# Side-chain changes in a nanobody modelled against 5-hydroxyisourate hydrolase

The target was 5-hydroxyisourate hydrolase: MAGITTHVLDLANGRPMAGVRIELFDLGTTPPTLLAQALSNADGRTDEPMLAAQAARPGDFELRFAVGEHFKDSNALAEVVPVRFTVFDPTQHYHVPLLCSPWCFSTYRGS

The starting binder was a nanobody, numbered sequentially along its chain: QLQLQESGPGLVKPSETLSLTCTVSGGSDSDELIIDSWIRQPPGKGLEWIGHINDNGITYYNPSLENRVTISVDTSKNQFSLKLSSVTAADTAVYYCARLLWSIEVDDYRFYRGQGTLVTVSS

All structures and binding effects described here were predicted by computation, and none was measured.

## CDR3 and the target's Leu9 to Gly14 segment

The first step made the change Phe111Ser in the binder's CDR3, where the phenylalanine lay against target Asn13 and Gly14. Under this variant, interaction was predicted to be disfavoured relative to the starting design, which remained the reference, the best design so far. No reliable bound structure was obtained. Serine was probably too small to cover the surface that the ring had occupied.

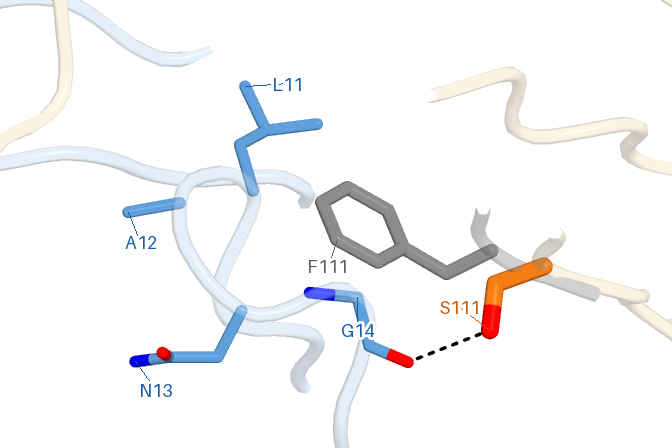
Phe111Ser beside target Leu11, Ala12, Asn13 and Gly14, with the old side chain in gray, the new one in orange and target residues in blue. These views use one predicted model apiece and draw its polar contacts as dashes; the text goes by what most predictions agree on, which may be fewer bonds.

Step 2, Phe111Tyr, added a hydroxyl to the same ring beside target Asn13 and Gly14. There was reason to expect binding to be neither appreciably stronger nor weaker, and the reference stood. Tyrosine kept those contacts, while binder Trp102 gained packing and a hydrogen bond with target Tyr108, and binder Ile104 met target Gly110. These additions brought no evident benefit, and the aromatic ring seemed to be what mattered at position 111.

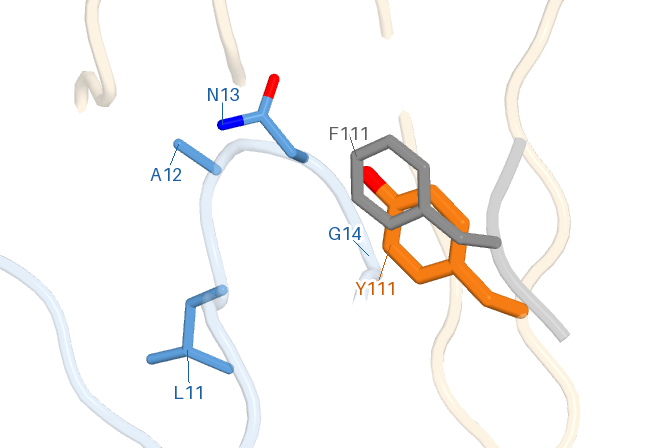
Phe111Tyr with target Leu11, Ala12, Asn13 and Gly14.

Step 3 introduced Leu100Phe at a CDR3 position where leucine only grazed target Leu11. The binder bearing it was predicted to engage the target about as tightly as the reference did, so the change was not kept. The larger ring reached target Leu9, Leu11 and Leu99. Phenylalanine is chemically suited to such a hydrophobic patch, and the contacts did not explain the lack of a gain.

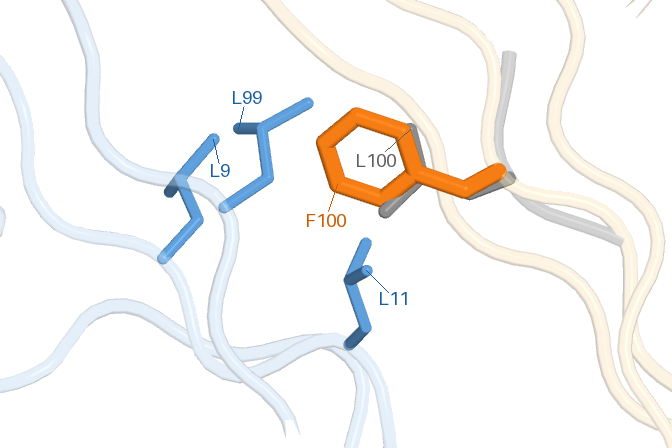
Leu100Phe with target Leu9, Leu11 and Leu99.

## CDR3 residues 107 to 111 and their target neighbours

Step 4 combined Tyr60Gln in CDR2 with Asp107Asn and Tyr109Gln in CDR3. Binder Tyr60 had brushed target Phe105. Binder Asp107 had rested against and hydrogen-bonded to target His95, with its backbone bonded to target Arg45. Binder Tyr109 had covered target His7 and Leu9 and formed a hydrogen bond to the backbone of target Gly14.

The predicted affinity conferred by the combination trailed that of the reference, which was retained. The variant could not be placed on the target with confidence. Loss of a ring or of the negative charge may have contributed, but the effects could not be separated.

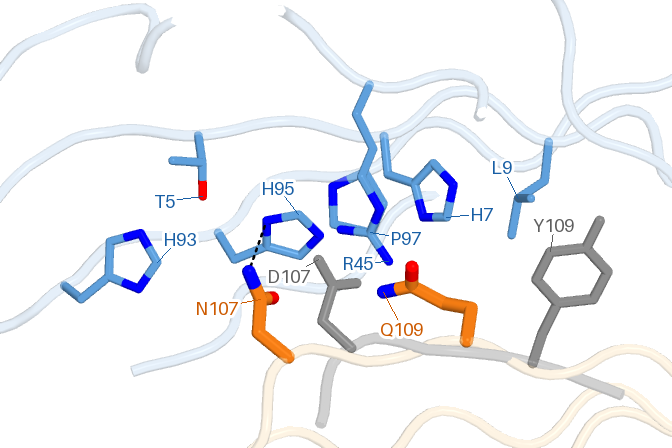
Tyr109Gln and Asp107Asn with target His7, Leu9, Arg45, His93 and His95.

Step 5, Asp107Glu, lengthened by one methylene the acidic side chain that had bonded to target His95. Versus the reference, this variant was predicted to be the stronger binder, and it became the new reference. Glutamate kept the backbone bond to target Arg45 and still lay against target His95, but its hydrogen bond now went to target His93. The extra reach probably gave the carboxylate a better geometry among these histidines.

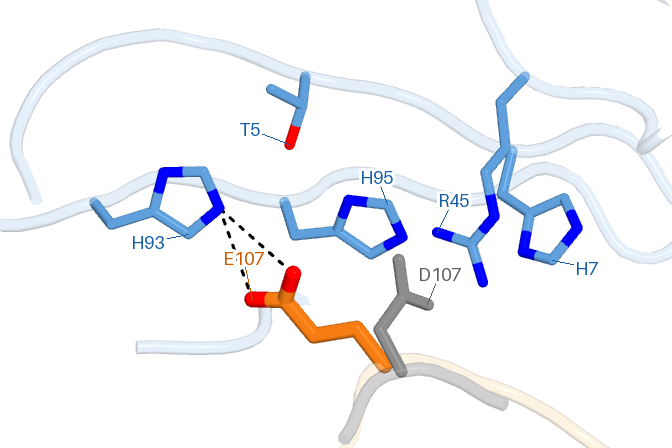
Asp107Glu with target Thr5, His7, Arg45, His93 and His95.

Step 6 made Asn56Gly, Tyr109Phe and Phe111Tyr together. Binder Asn56, in CDR2, had no lasting contact with the target. Binder Tyr109 had touched target His7, Leu9 and Gly14, bonding to the glycine backbone, and binder Phe111 had lain on target Asn13 and Gly14. Under this variant, the modelled interaction was essentially unaffected, and none of the changes was carried forward.

Binder Phe109 lacked the hydrogen bond but lay along target Leu9, Gly14, Arg15 and Pro16. Binder Tyr111 kept its packing and bonded to the backbone of target Ala12, while binder Trp102 reached target Tyr108. Gains and losses may have cancelled, although the result suggested that the hydroxyl at position 109 was dispensable.

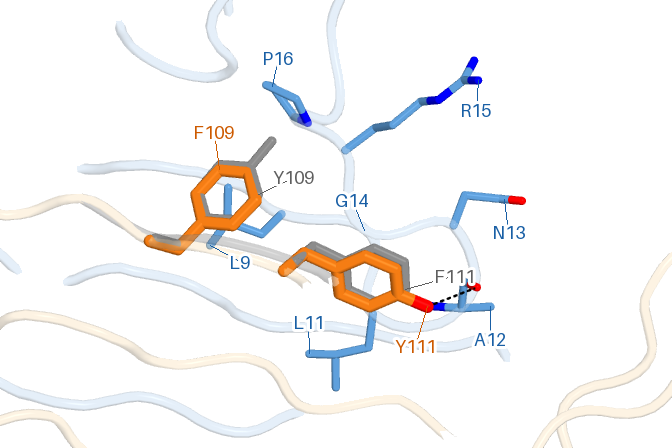
Tyr109Phe and Phe111Tyr with target Leu9 and Leu11 through Pro16.

Step 7, Glu107Leu, put a hydrocarbon side chain in place of the acid that bonded to target His93 and lay on target His95. There was reason to expect weaker binding, so glutamate stayed. Leucine preserved the backbone bond to target Arg45 and touched target His95 and Gly110, and binder His52 met target Cys104. The added packing apparently did not make up for the lost hydrogen bond to target His93.

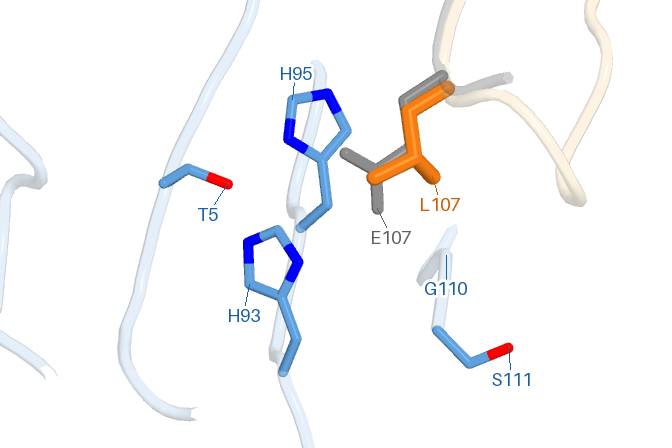
Glu107Leu with target Thr5, His93, His95, Gly110 and Ser111.

Step 8 made Asp108Ile at the next CDR3 position, where aspartate formed a salt bridge with target Arg45. The binder bearing it was predicted to engage the target far less tightly than the reference did, and it was set aside. No dependable complex emerged. Isoleucine cannot pair with a positive charge, so loss of the salt bridge was the likely cause.

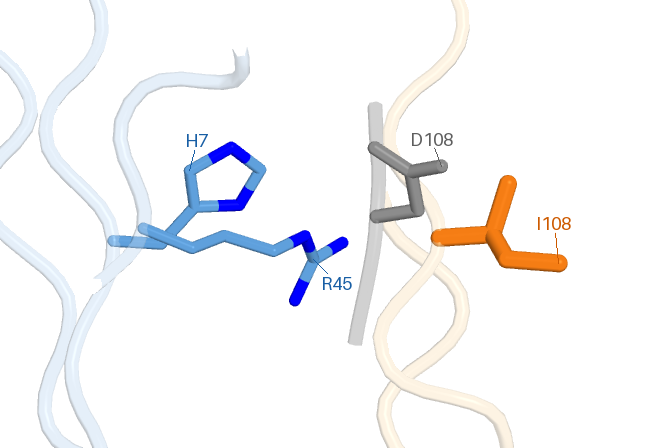
Asp108Ile with target His7 and Arg45.

Step 9, Tyr109Asn, replaced the side chain that spanned target His7, Leu9 and Gly14 and bonded to the glycine backbone. The computed affinity fell far below that of the reference, which was kept. The binding mode was left uncertain. Since phenylalanine had been tolerated here in step 6, the missing aromatic surface was a more plausible cause than the missing hydroxyl.

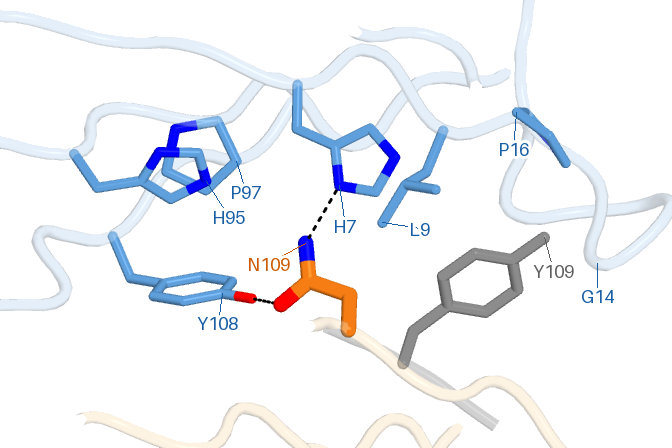
Tyr109Asn with target His7, Leu9, Gly14, Pro16 and neighbouring residues.

Step 10, Phe111Leu, exchanged the ring on target Asn13 and Gly14 for a branched aliphatic group. Versus the reference, the variant was predicted to be much the weaker binder and was not adopted. Its contacts could not be assigned reliably. Taken with serine and tyrosine, leucine suggested that hydrophobicity alone was insufficient here. A flat ring may fit best because glycine leaves the target's backbone exposed.

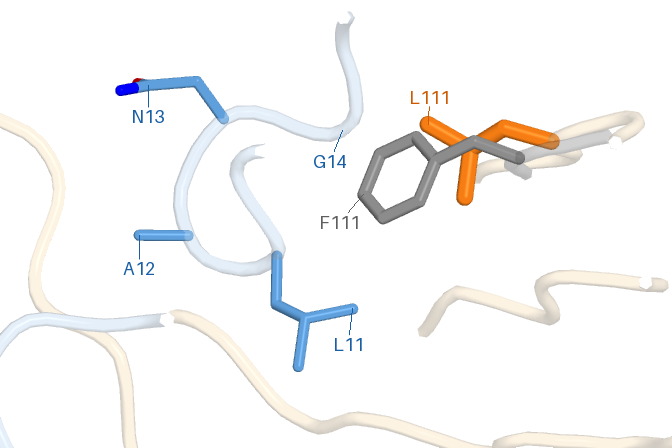
Phe111Leu with target Leu11, Ala12, Asn13 and Gly14.

## The CDR loops around the target's leucines and histidines

Step 11 joined Leu33Val and Ile35Met in CDR1 with Trp102Ser in CDR3. Binder Leu33 had rested on target Tyr108, and binder Ile35 had made marginal contact with target Leu11, Leu99 and Tyr108. Binder Trp102 had covered target His7, Leu9, His95 and Pro97. Under this variant, interaction was predicted to be strongly disfavoured, and the reference was unchanged. No trustworthy arrangement of the chains was found. Removing the broad indole ring was a plausible cause, but the CDR1 changes could also have contributed.

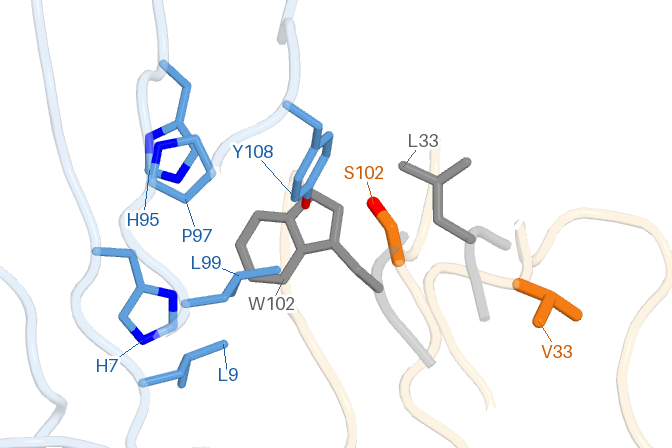
Trp102Ser and Leu33Val with target His7, Leu9, His95, Pro97, Leu99 and Tyr108.

Step 12 comprised Asn54Gln, Trp102Met and Tyr109Met. Binder Asn54, in CDR2, had skimmed target Ser106 and Tyr108, while both aromatic residues had touched target His7 and Leu9, among others. There was reason to expect much weaker binding, and the set was discarded. The bound structure was again uncertain. Flexible methionines may be poor substitutes for rigid rings on this surface, although no single change could be blamed.

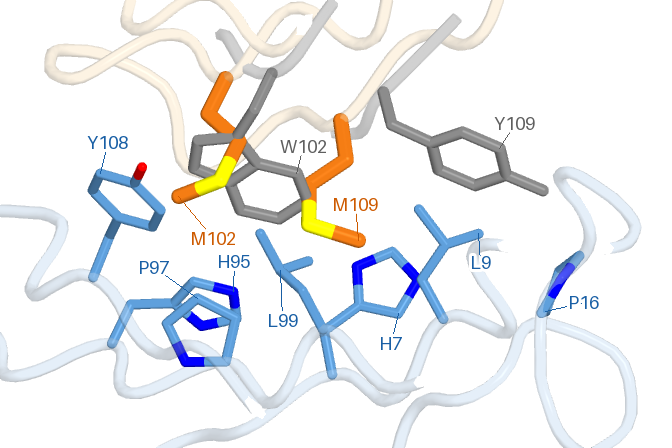
Tyr109Met and Trp102Met with target His7, Leu9, Pro16, His95 and Pro97.

Step 13 repeated Leu100Phe, now on the reference carrying Glu107, in which the leucine still only grazed target Leu11. The binder bearing it was predicted to engage the target more tightly than the reference did, and it took over as the reference. The ring again met target Leu9, Leu11 and Leu99, and binder framework residue Trp49 gained contact with target Ala12. Better filling of the leucine patch was the likely benefit. The ring had made the same contacts in step 3, however, so they did not explain why the outcomes differed.

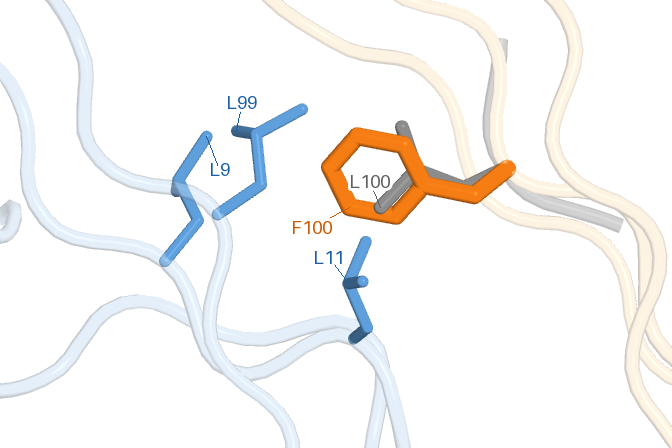
Leu100Phe beside target Leu9, Leu11 and Leu99.

Step 14, Ile104Leu, moved the branch point of a CDR3 side chain in light contact with target Arg109 and Gly110. The predicted affinity trailed that of the reference, so isoleucine was retained. Leucine touched the same residues just as lightly, but binder Trp49 lost its contact with target Ala12. The local contacts offered no explanation, though the altered branching may have shifted the loop and the seating of the binder.

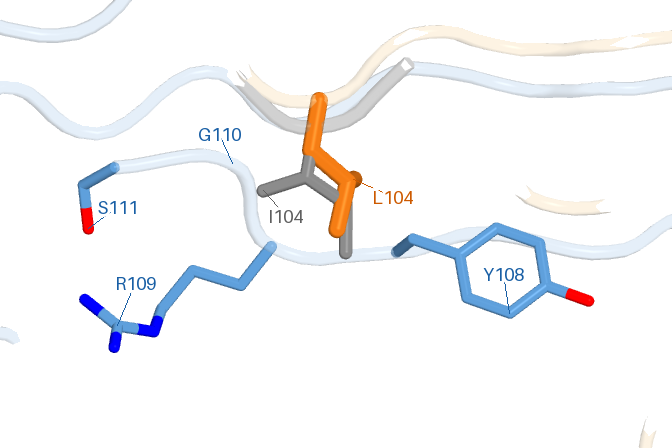
Ile104Leu with target Tyr108, Arg109, Gly110 and Ser111.

Step 15, Glu107Tyr, placed a ring where glutamate had bonded to target His93 and lain against target His95. Versus the reference, the variant was expected to be the weaker binder and was not kept. Tyrosine retained the backbone bond to target Arg45 and touched target His93, His95 and Gly110, but made no hydrogen bond to either histidine. As with leucine, wider packing seemed a poor exchange for the carboxylate.

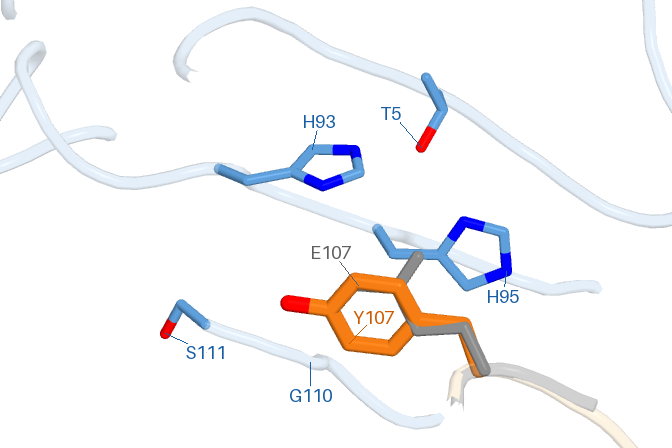
Glu107Tyr with target Thr5, His93, His95, Gly110 and Ser111.

Step 16, Phe100Tyr, added a hydroxyl to the ring seated among target Leu9, Leu11 and Leu99. Under this variant, the computed interaction was strongly disfavoured, and phenylalanine stayed. Tyrosine hydrogen-bonded to the backbone of target Asp10, Leu11 and Gly14 and lay against the latter two. It lost target Leu9 and Leu99, and binder Ile35 lost its packing against target Leu11. The new bonds probably did not repay the cost of stripping water from the hydroxyl and disturbing the hydrophobic contacts.

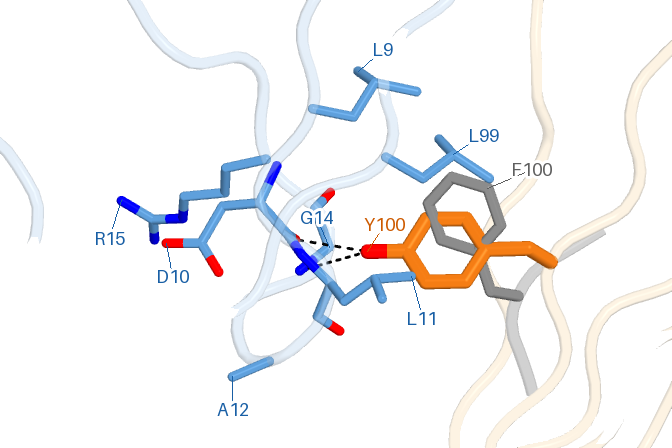
Phe100Tyr with target Leu9, Asp10, Leu11, Gly14 and Leu99.

Step 17 combined Tyr60Gly, Trp102Tyr and Tyr109Phe. In the reference, binder Tyr60 rested on target Cys104, and binder Trp102 covered target His7, Leu9, His95, Pro97 and Tyr108. Binder Tyr109 touched target Leu9 and Gly14 and bonded to the glycine backbone. There was reason to expect much stronger binding, and all three changes entered the reference.

Binder Tyr102 hydrogen-bonded to target His7 and His95 while lying against them and against target Leu9, Pro97 and Leu99. Binder Phe109 extended along target Leu9, Gly14, Arg15 and Pro16, and binder Gly60 scarcely reached target Cys104. Elsewhere, binder His52 met that cysteine, binder Phe100 gained target Gly14, and binder Ile39 lost target Ala12. Tyrosine at position 102 plausibly suited a site that mixes nonpolar surface with histidines, but no variant isolated its share of the gain.

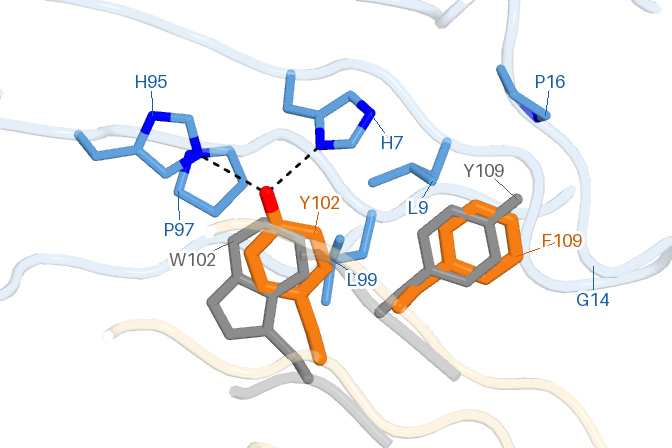
Trp102Tyr and Tyr109Phe with target His7, Leu9, Gly14, Pro16, His95, Pro97 and Leu99.

Step 18, Tyr102Arg, replaced the side chain that bonded to target His7 and His95 and lay on target Leu9, Pro97 and Leu99. The binder bearing it was predicted to engage the target far less tightly than the reference did, and tyrosine was retained. No reliable complex was obtained. A flexible, positively charged side chain was probably ill suited to a partly hydrophobic site that had accommodated both tryptophan and tyrosine.

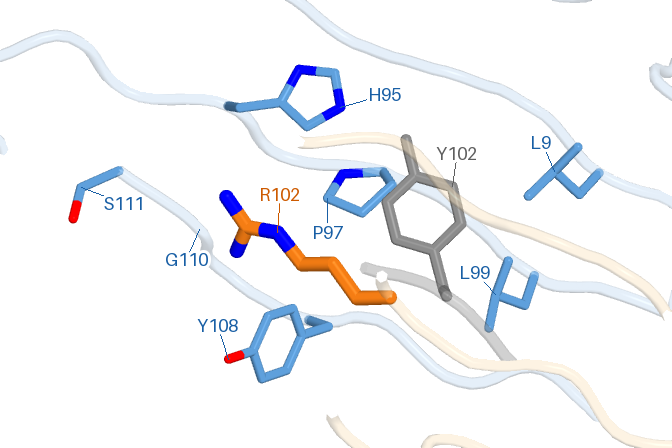
Tyr102Arg with target Leu9, His95, Pro97, Leu99 and Tyr108.

## The interface as a whole

The best design overall came from step 17 and was predicted to bind far more strongly than the starting nanobody. It carried Tyr60Gly, Leu100Phe, Trp102Tyr, Asp107Glu and Tyr109Phe.

Its sequence was: QLQLQESGPGLVKPSETLSLTCTVSGGSDSDELIIDSWIRQPPGKGLEWIGHINDNGITGYNPSLENRVTISVDTSKNQFSLKLSSVTAADTAVYYCARFLYSIEVEDFRFYRGQGTLVTVSS

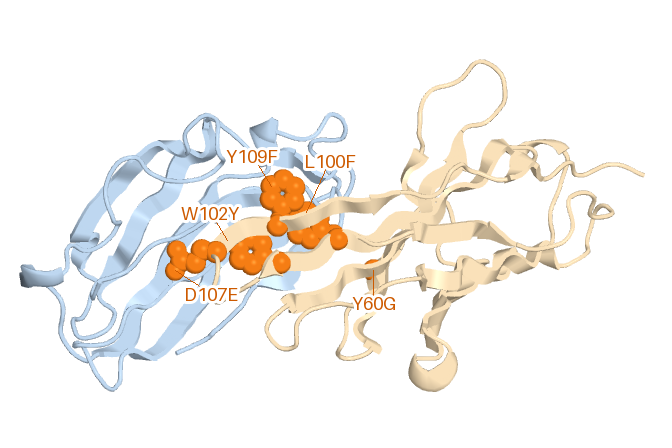
The whole final complex, with the target in pale blue, the binder in pale orange and the side chains that differ from the start as orange spheres.

The predictions favoured an interface carried by aromatic and acidic residues in CDR3. Phenylalanine suited binder position 100, against target Leu9, Leu11 and Leu99, although its benefit appeared only once Glu107 was present. Rings were also favoured at binder position 102, beside target His7 and His95, at 109, along target Leu9 and Gly14, and at 111, over target Asn13 and Gly14. The best design used Tyr102 and Phe109, whose advantage was seen only jointly with Gly60. Among the acids, glutamate was preferred at binder position 107, where it reached target His93, and aspartate at 108, where it paired with target Arg45.

Around this core, binder Leu33 and Ile104 lay on target Tyr108, binder Ile35 on target Leu11, and binder His52 on target Cys104. Binder framework residues Trp49, Asn62 and Pro63 met target Trp103, but they were never varied.

The predictions argued against replacing the CDR3 rings with small, aliphatic or charged side chains, trading either acid for a hydrophobic residue, adding a hydroxyl at position 100, or substituting leucine for binder Ile104. Extra packing or hydrogen bonds did not by themselves improve predicted binding, particularly when they displaced a contact that already matched the target's chemistry.